# Reading side-chain changes in a nanobody against a DUF4258 protein

The target is a DUF4258 domain-containing protein from a Bacteroidota bacterium.

Target sequence: MDFVYSKHALIQIELRNLPVSAVEDVLRNPDRIINDVADVLVYQKVVIEAGKSYLYRVFVNASKTPGMVITAYRTSKTDKYENKI

Starting nanobody, numbered sequentially along its chain: DVQLVESGGGLVHPGGSLRLSCAASGRTSGTKFMGWFRQAPGKDREFVAAIVLRVGSTYYADSVQGRFTISRDNDKNSVYLQMNSLKPEDTAVYYCAATNSNYSTRRAGDWDYWGRGTQVTVSS

Co-folded model of the target and the binder:
């Protein structure tokens, strides 16, 4: 396993009803990896769920190995993030 | 502004190993990602592996996951691709790529700098 999850990330994944398999797919096969502040990376992927596009954003603290997932969410506003990169 | 020079290609039998090197020179202080793409005859350039230079996080194409390892030496402005368990379908020209962008993608068109490539041939 190449990632660990913080308690906060596990709570957010559950509260936001994110399939764990989708979060794992984003981490394994991202469309983009973005440098955020400090040693945080944002793994992004557009995922089709029930015919609708969602952008998954998974935040990883990469200051140590293995990297730690610190939060995740998905958004249907995929155009917004494509223009910001 | 950034020059990339690959080395380490060659001919190897299936199941063999090779290690590719890529040395970056020029204005490298702004470079945030380096990676490898490959191009087989008659095909488009395809993503192989990338590394986040600051923190060392890596990601791979599915076809090479578990067989290839990208690594870095920031002091030498270099990245490496260790290729194990090579298969005939790995035959291609391998290109080192780099970008100053704050993100990396699997799309060749999003990368700023390219080496001239090194040939890898896997054949019985």
């Amino acid at each position: 396993m190449d990632f660990v999850y913080s308690k906060h990330a596990l709570i957010q994944i559950e509260l936001r009803n994110l399939p764990v398999s989708a979060v794992e797919d984003v981490l394994r096969n991202p469309d983009r990896i973005i440098n955020d502040v400090a040693d945080v990376l944002v793994y992004q992927k557009v995922v089709i769920e029930a015919g609708k596009s969602y952008l998954y954003r998974v935040f990883v603290n990469a200051s140590k190995t293995p990297g730690m997932v610190i939060t995740a969410y998905r958004t249907s506003k995929t155009d917004k993030y494509e223009n910001k990169i | 502004d950034v020059q990339l020079v690959e080395s380490g290609g060659g001919l190897v039998h299936p199941g063999g190993s090779l290690r590719l090197s890529c040395a970056a020179s020029g204005r490298t202080s702004g470079t945030k990602f380096m990676g490898w793409f490959r191009q087989a005859p008659g095909k488009d350039r395809e993503f192989v592996a990338a590394i986040v230079l600051r923190v060392g996080s890596t990601y791979y194409a599915d076809s090479v996951q578990g067989r290839f390892t990208i690594s870095r030496d920031n002091d030498k402005n270099s990245v490496y691709l260790q290729m194990n368990s090579l298969k005939p379908e790995d035959t291609a020209v391998y290109y080192c790529a780099a970008t100053n962008s704050n993100y990396s993608t699997r799309r060749a068109g999003d990368w700023d700098y390219w080496g001239r490539g090194t040939q890898v041939t896997v054949s019985s």

Every structure and binding outcome here is a prediction, with no measurement behind it.

## S104D

Is the S104D mutant predicted to bind at least as well as the starting design? No, it falls far short. S104, in CDR3, forms a backbone-to-backbone hydrogen bond with the target's I33, and with aspartate the nanobody has no reliable placement. A charge is probably hard to accommodate where two backbones run so close.

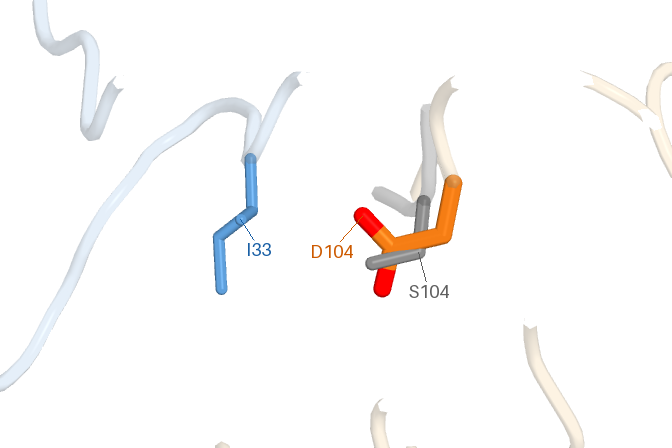
S104D beside the target's I33, with the old side chain gray, the new one orange and target residues blue. Each close-up shows one of several predicted models, with close polar atoms joined by dashes; the text goes by what most predictions agree on, which may be fewer bonds.

## Y103W and S104A

Do Y103W and S104A impair predicted binding? No, they improve it, and this mutant becomes the baseline. Tryptophan keeps tyrosine's contacts with the target's R32 and I34 but leaves I85, while alanine retains the backbone bond to I33. Nearby, the nanobody's N102 trades some contact with the target's N35 for a hydrogen bond to D36. The broader ring or the smaller, nonpolar neighbor could be responsible.

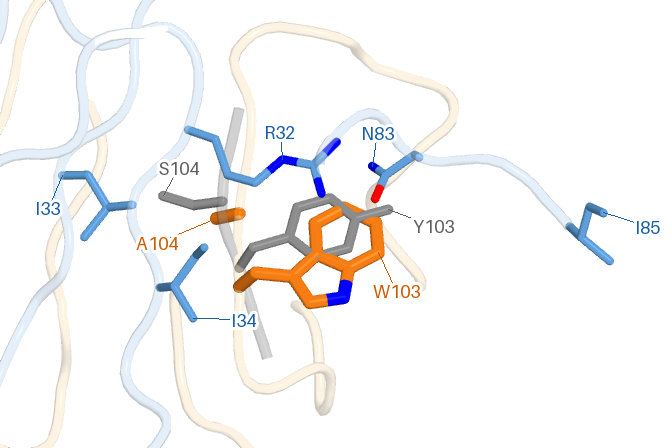
Y103W and S104A with the target's R32, I33, I34, N83 and I85.

## F33P and S57F

Is predicted binding preserved, improved or reduced following F33P and S57F? Greatly reduced, with no dependable model of the complex. In the baseline, CDR1's F33 rests on the target's I33, and CDR2's S57 grazes the target's M1, L41, Y43 and A62. Proline removes an aromatic contact and constrains the backbone, while phenylalanine may crowd the space at 57.

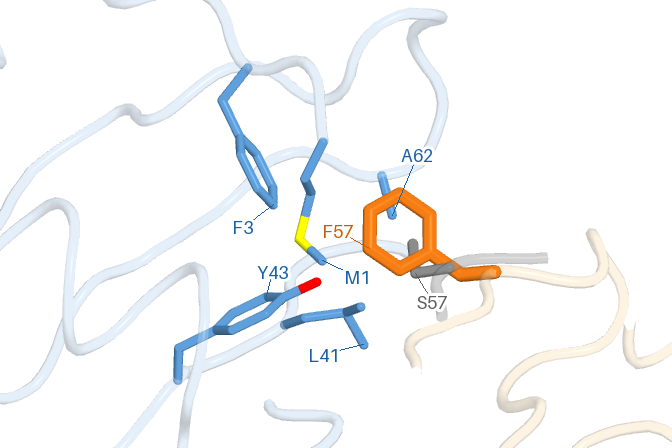
S57F with the target's M1, F3, L41, Y43 and A62.

## F33W and D110Y

Can a mutant with F33W and D110Y match the baseline in prediction? No, it is far weaker, and its position on the target is uncertain. Tryptophan may be too large for F33's place against the target's I33. D110, in CDR3, has no lasting target contact, but replacing it could disturb the loop, so neither change can be singled out.

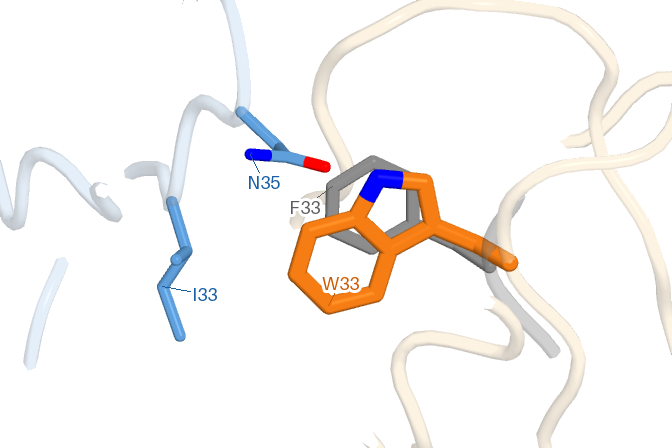
F33W with the target's I33 and N35.

## S101K and T105S

Do S101K and T105S harm modelled binding? No, they strengthen it, and both join the baseline. Neither residue at CDR3 position 101 holds on to the target. T105 lies against the target's R32, whereas the smaller serine only brushes D31 and R32. The nanobody's R107 also stops sitting close to R32, so relief of repulsion between positive charges may contribute.

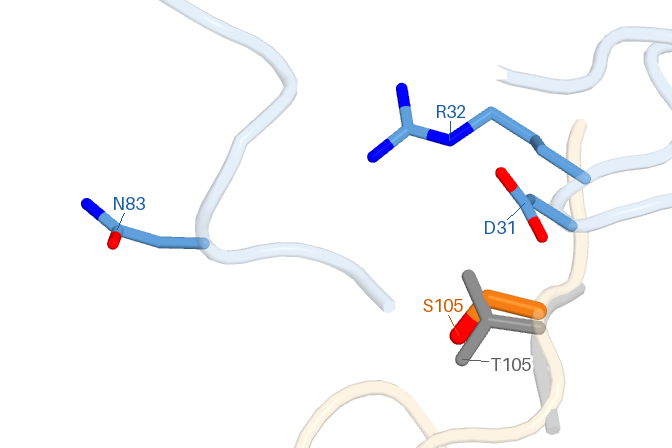
T105S with the target's D31, R32 and N83.

## V52I and A104E

What happens to predicted binding with V52I and A104E? It drops sharply, and no trustworthy complex emerges. Isoleucine adds bulk where CDR2's V52 meets the target's L41, and glutamate puts a charge at the backbone pairing with the target's I33. The earlier S104D result makes glutamate the likelier cause, though isoleucine is not tested alone.

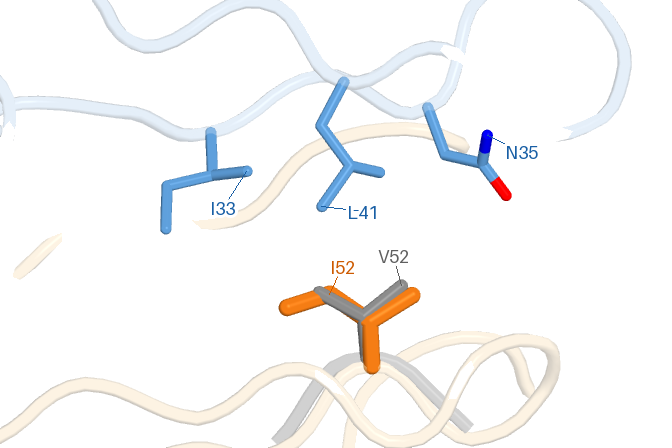
V52I with the target's I33, N35 and L41.

## W103Y and A104S

Does reverting with W103Y and A104S give predicted binding at least as good as the baseline's? Yes, it roughly matches it, and the baseline stays. Tyrosine again reaches the target's I85 as well as R32 and I34, and serine adds a hydrogen bond to the I33 backbone. The nanobody's N102 shifts from the target's D36 back toward N35. With K101 and S105 present, the two arrangements appear interchangeable.

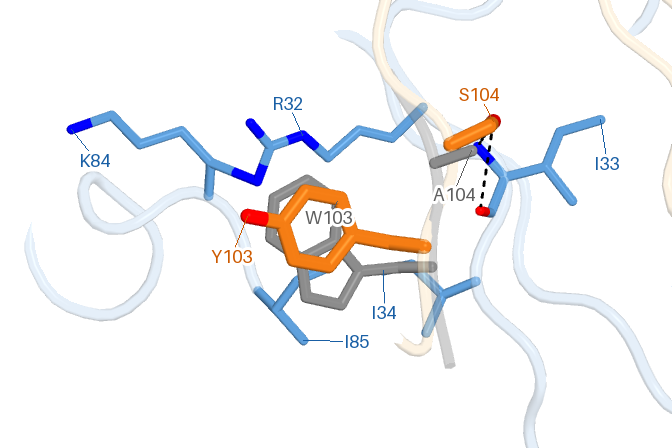
W103Y and A104S with the target's R32, I33, I34, K84 and I85.

## R107F

Does R107F impair computed binding? Yes, it does. R107, in CDR3, has no persistent target contact, and phenylalanine only skims the target's D31. The nanobody's W103 gains contact with the target's K84, while R106 gains a backbone bond to D31 and stops leaning on N29. These mixed shifts do not clearly explain the loss.

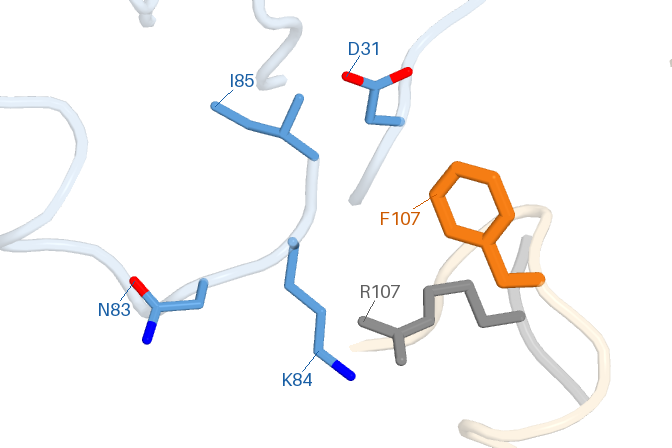
R107F with the target's D31, N83, K84 and I85.

## A104W and R107S

Do A104W and R107S preserve, improve or reduce predicted binding? They reduce it greatly. Tryptophan keeps the backbone bond and presses on the target's I33, but the nanobody's F33 loses I33 and meets N35 instead. Serine at 107 stays clear of the target, and R106 loses contact with the target's N29. The large ring plausibly displaces F33, although R107S may share the cost.

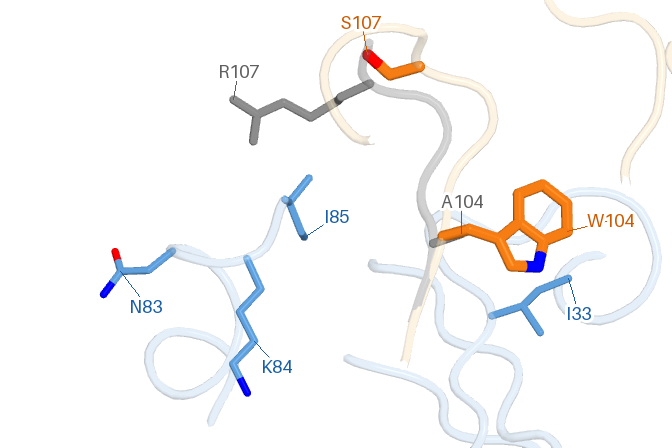
A104W and R107S with the target's I33, N83, K84 and I85.

## W103E and R107D

Is a mutant carrying W103E and R107D expected to equal the baseline? No, it falls well below. Glutamate still touches the target's R32 and I34 and adds salt bridges to R32 and K84, while aspartate at 107 makes no lasting contact. The nanobody's N102 loses its bond to the target's D36. Exposed salt bridges may be a poor substitute for an aromatic surface, though the charge reversal at 107 could also matter.

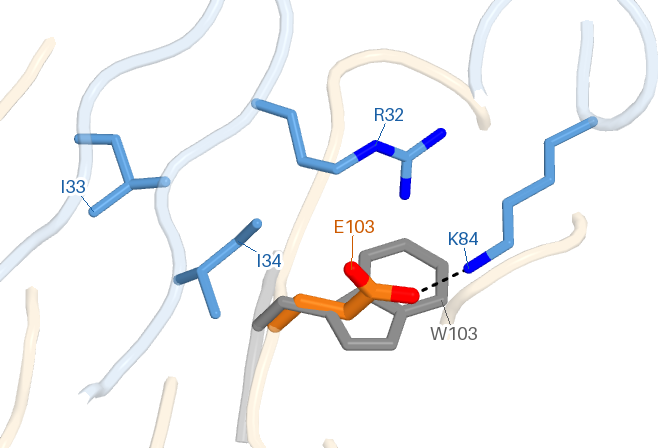
W103E with the target's R32, I33, I34 and K84.

## V55A

Does V55A weaken predicted binding? Yes, it does. CDR2's V55 nestles against the target's D39, L41 and A62, whereas alanine only just reaches A62. The nanobody's R54 also loses its hydrogen bond to the backbone of the target's A38. Valine's branched side chain seems to fill this patch and steady its neighbor.

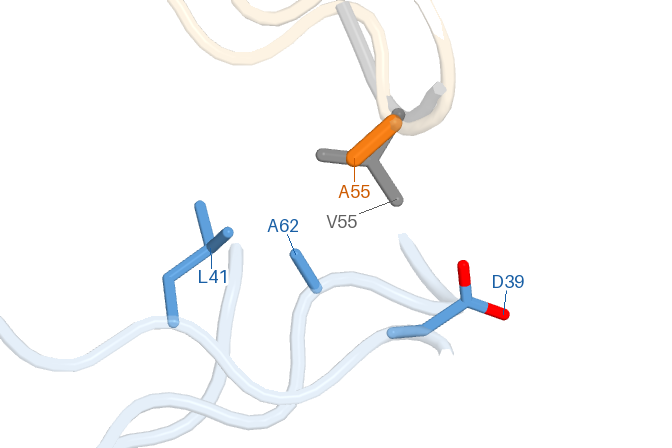
V55A with the target's D39, L41 and A62.

## Y59F and R107H

How does modelled binding respond to Y59F and R107H? It is essentially preserved, and neither change is kept. Phenylalanine at CDR2 position 59 covers the target's P30 and I33 as tyrosine does, suggesting that the hydroxyl is dispensable. Histidine at 107 stays off the target, and the nanobody's R106 loses contact with the target's N29 at no evident cost.

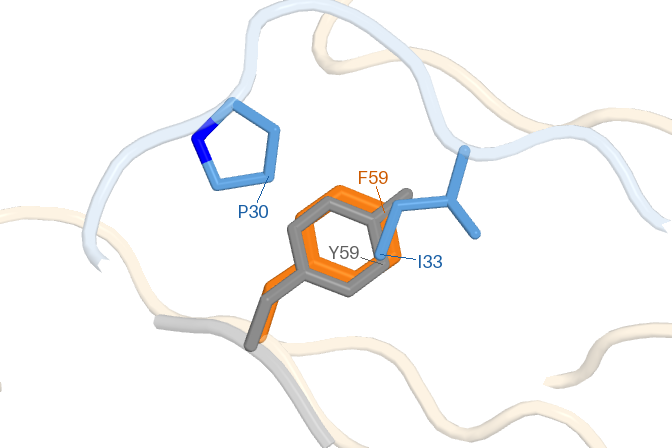
Y59F with the target's P30 and I33.

## S105Y and R106S

Do S105Y and R106S keep predicted binding at the baseline's level or above? No, it ends up far lower. Tyrosine turns a light touch on the target's D31 and R32 into fuller contact with P30, R32 and I33. Serine, however, gives up both R106's contact with the target's N29 and its hydrogen bond to the P30 backbone. Losing that anchor, crowding at 105, or both may be to blame.

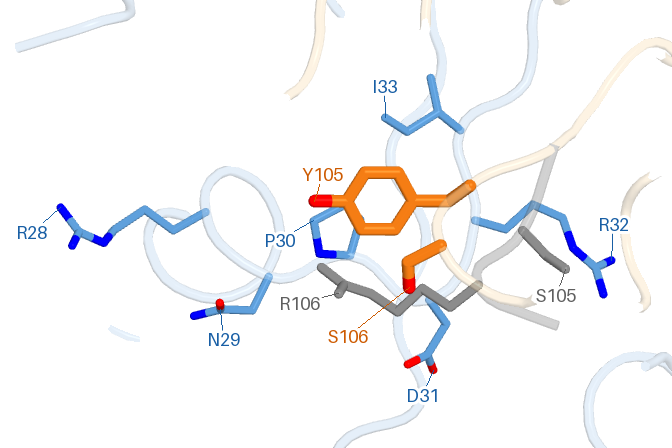
S105Y and R106S with the target's R28, N29, P30, D31, R32 and I33.

## Y59L

Does Y59L impair predicted binding? No, it improves it and enters the baseline. Leucine touches the same target residues as tyrosine, P30 and I33, while the nanobody's D62 loses a hydrogen bond to the target's N29. The contacts alone do not explain the gain, but a compact aliphatic side chain may fit this nonpolar patch better than a ring.

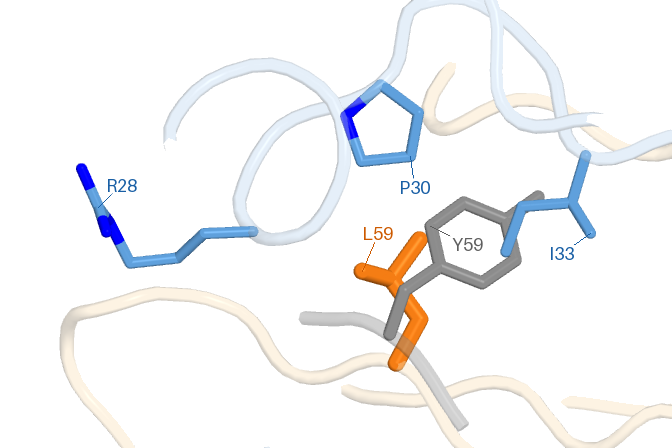
Y59L with the target's R28, P30 and I33.

## R54K

Is computed binding preserved, improved or reduced by R54K? Preserved, and the baseline keeps arginine. Lysine at this CDR2 position retains the salt bridge to the target's D39 but loses arginine's contact and hydrogen bond with A38. The positive charge appears to be the important feature.

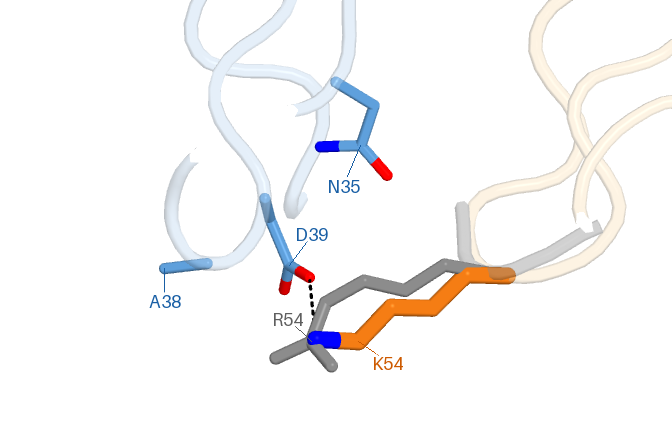
R54K with the target's N35, A38 and D39.

## L59Y and A104S

Is a mutant with L59Y and A104S predicted to keep up with the baseline? No, it falls far behind. Tyrosine still meets the target's P30 and I33, and serine keeps the backbone bond to I33, so the contacts leave the drop unexplained. Undoing the favorable leucine probably accounts for part of it, and serine may suit a neighboring W103 less well than Y103.

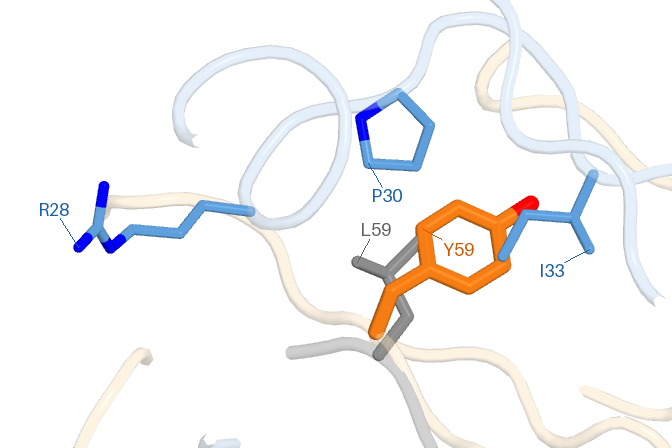
L59Y with the target's R28, P30 and I33.

## What the target wants

The best design carries Y59L, S101K, Y103W, S104A and T105S. It is predicted to bind far better than the start, with a confidently modelled interface.

Final sequence: DVQLVESGGGLVHPGGSLRLSCAASGRTSGTKFMGWFRQAPGKDREFVAAIVLRVGSTLYADSVQGRFTISRDNDKNSVYLQMNSLKPEDTAVYYCAATNKNWASRRAGDWDYWGRGTQVTVSS

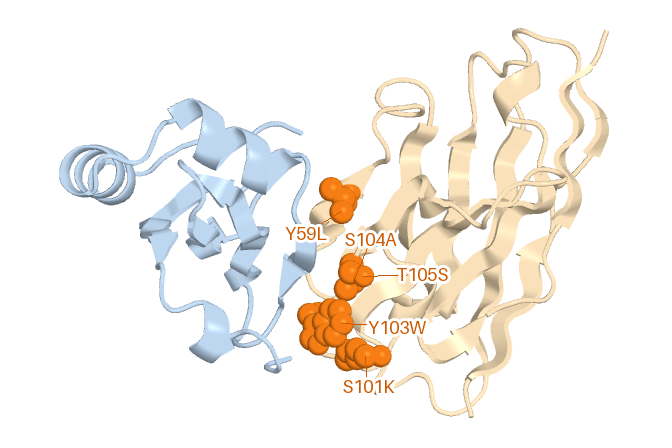
The final complex, with the target pale blue, the nanobody pale orange and side chains that differ from the start as orange spheres.

The predictions favor a CDR3 that pairs its backbone with the target's I33 and N35 through positions 104 and 102. They prefer a small, uncharged residue at 104, an aromatic at 103 over the target's R32 and I34, a small residue at 105, and arginine at 106 near the target's R28 to P30.

In the other loops, they favor nonpolar contacts: F33 on the target's I33, leucine at 59 on P30 and I33, and valines at 52 and 55 around L41. Position 54 suits either arginine or lysine opposite the target's D39.

The clearest things to avoid, each predicted to hurt on its own, are aspartate at 104, alanine at 55 and phenylalanine at 107. Bulk at 104 or 105, an acid at 103, and replacing F33 or R106 also look risky, though these appear only in paired changes. Added contacts, even salt bridges, do not guarantee better predicted binding.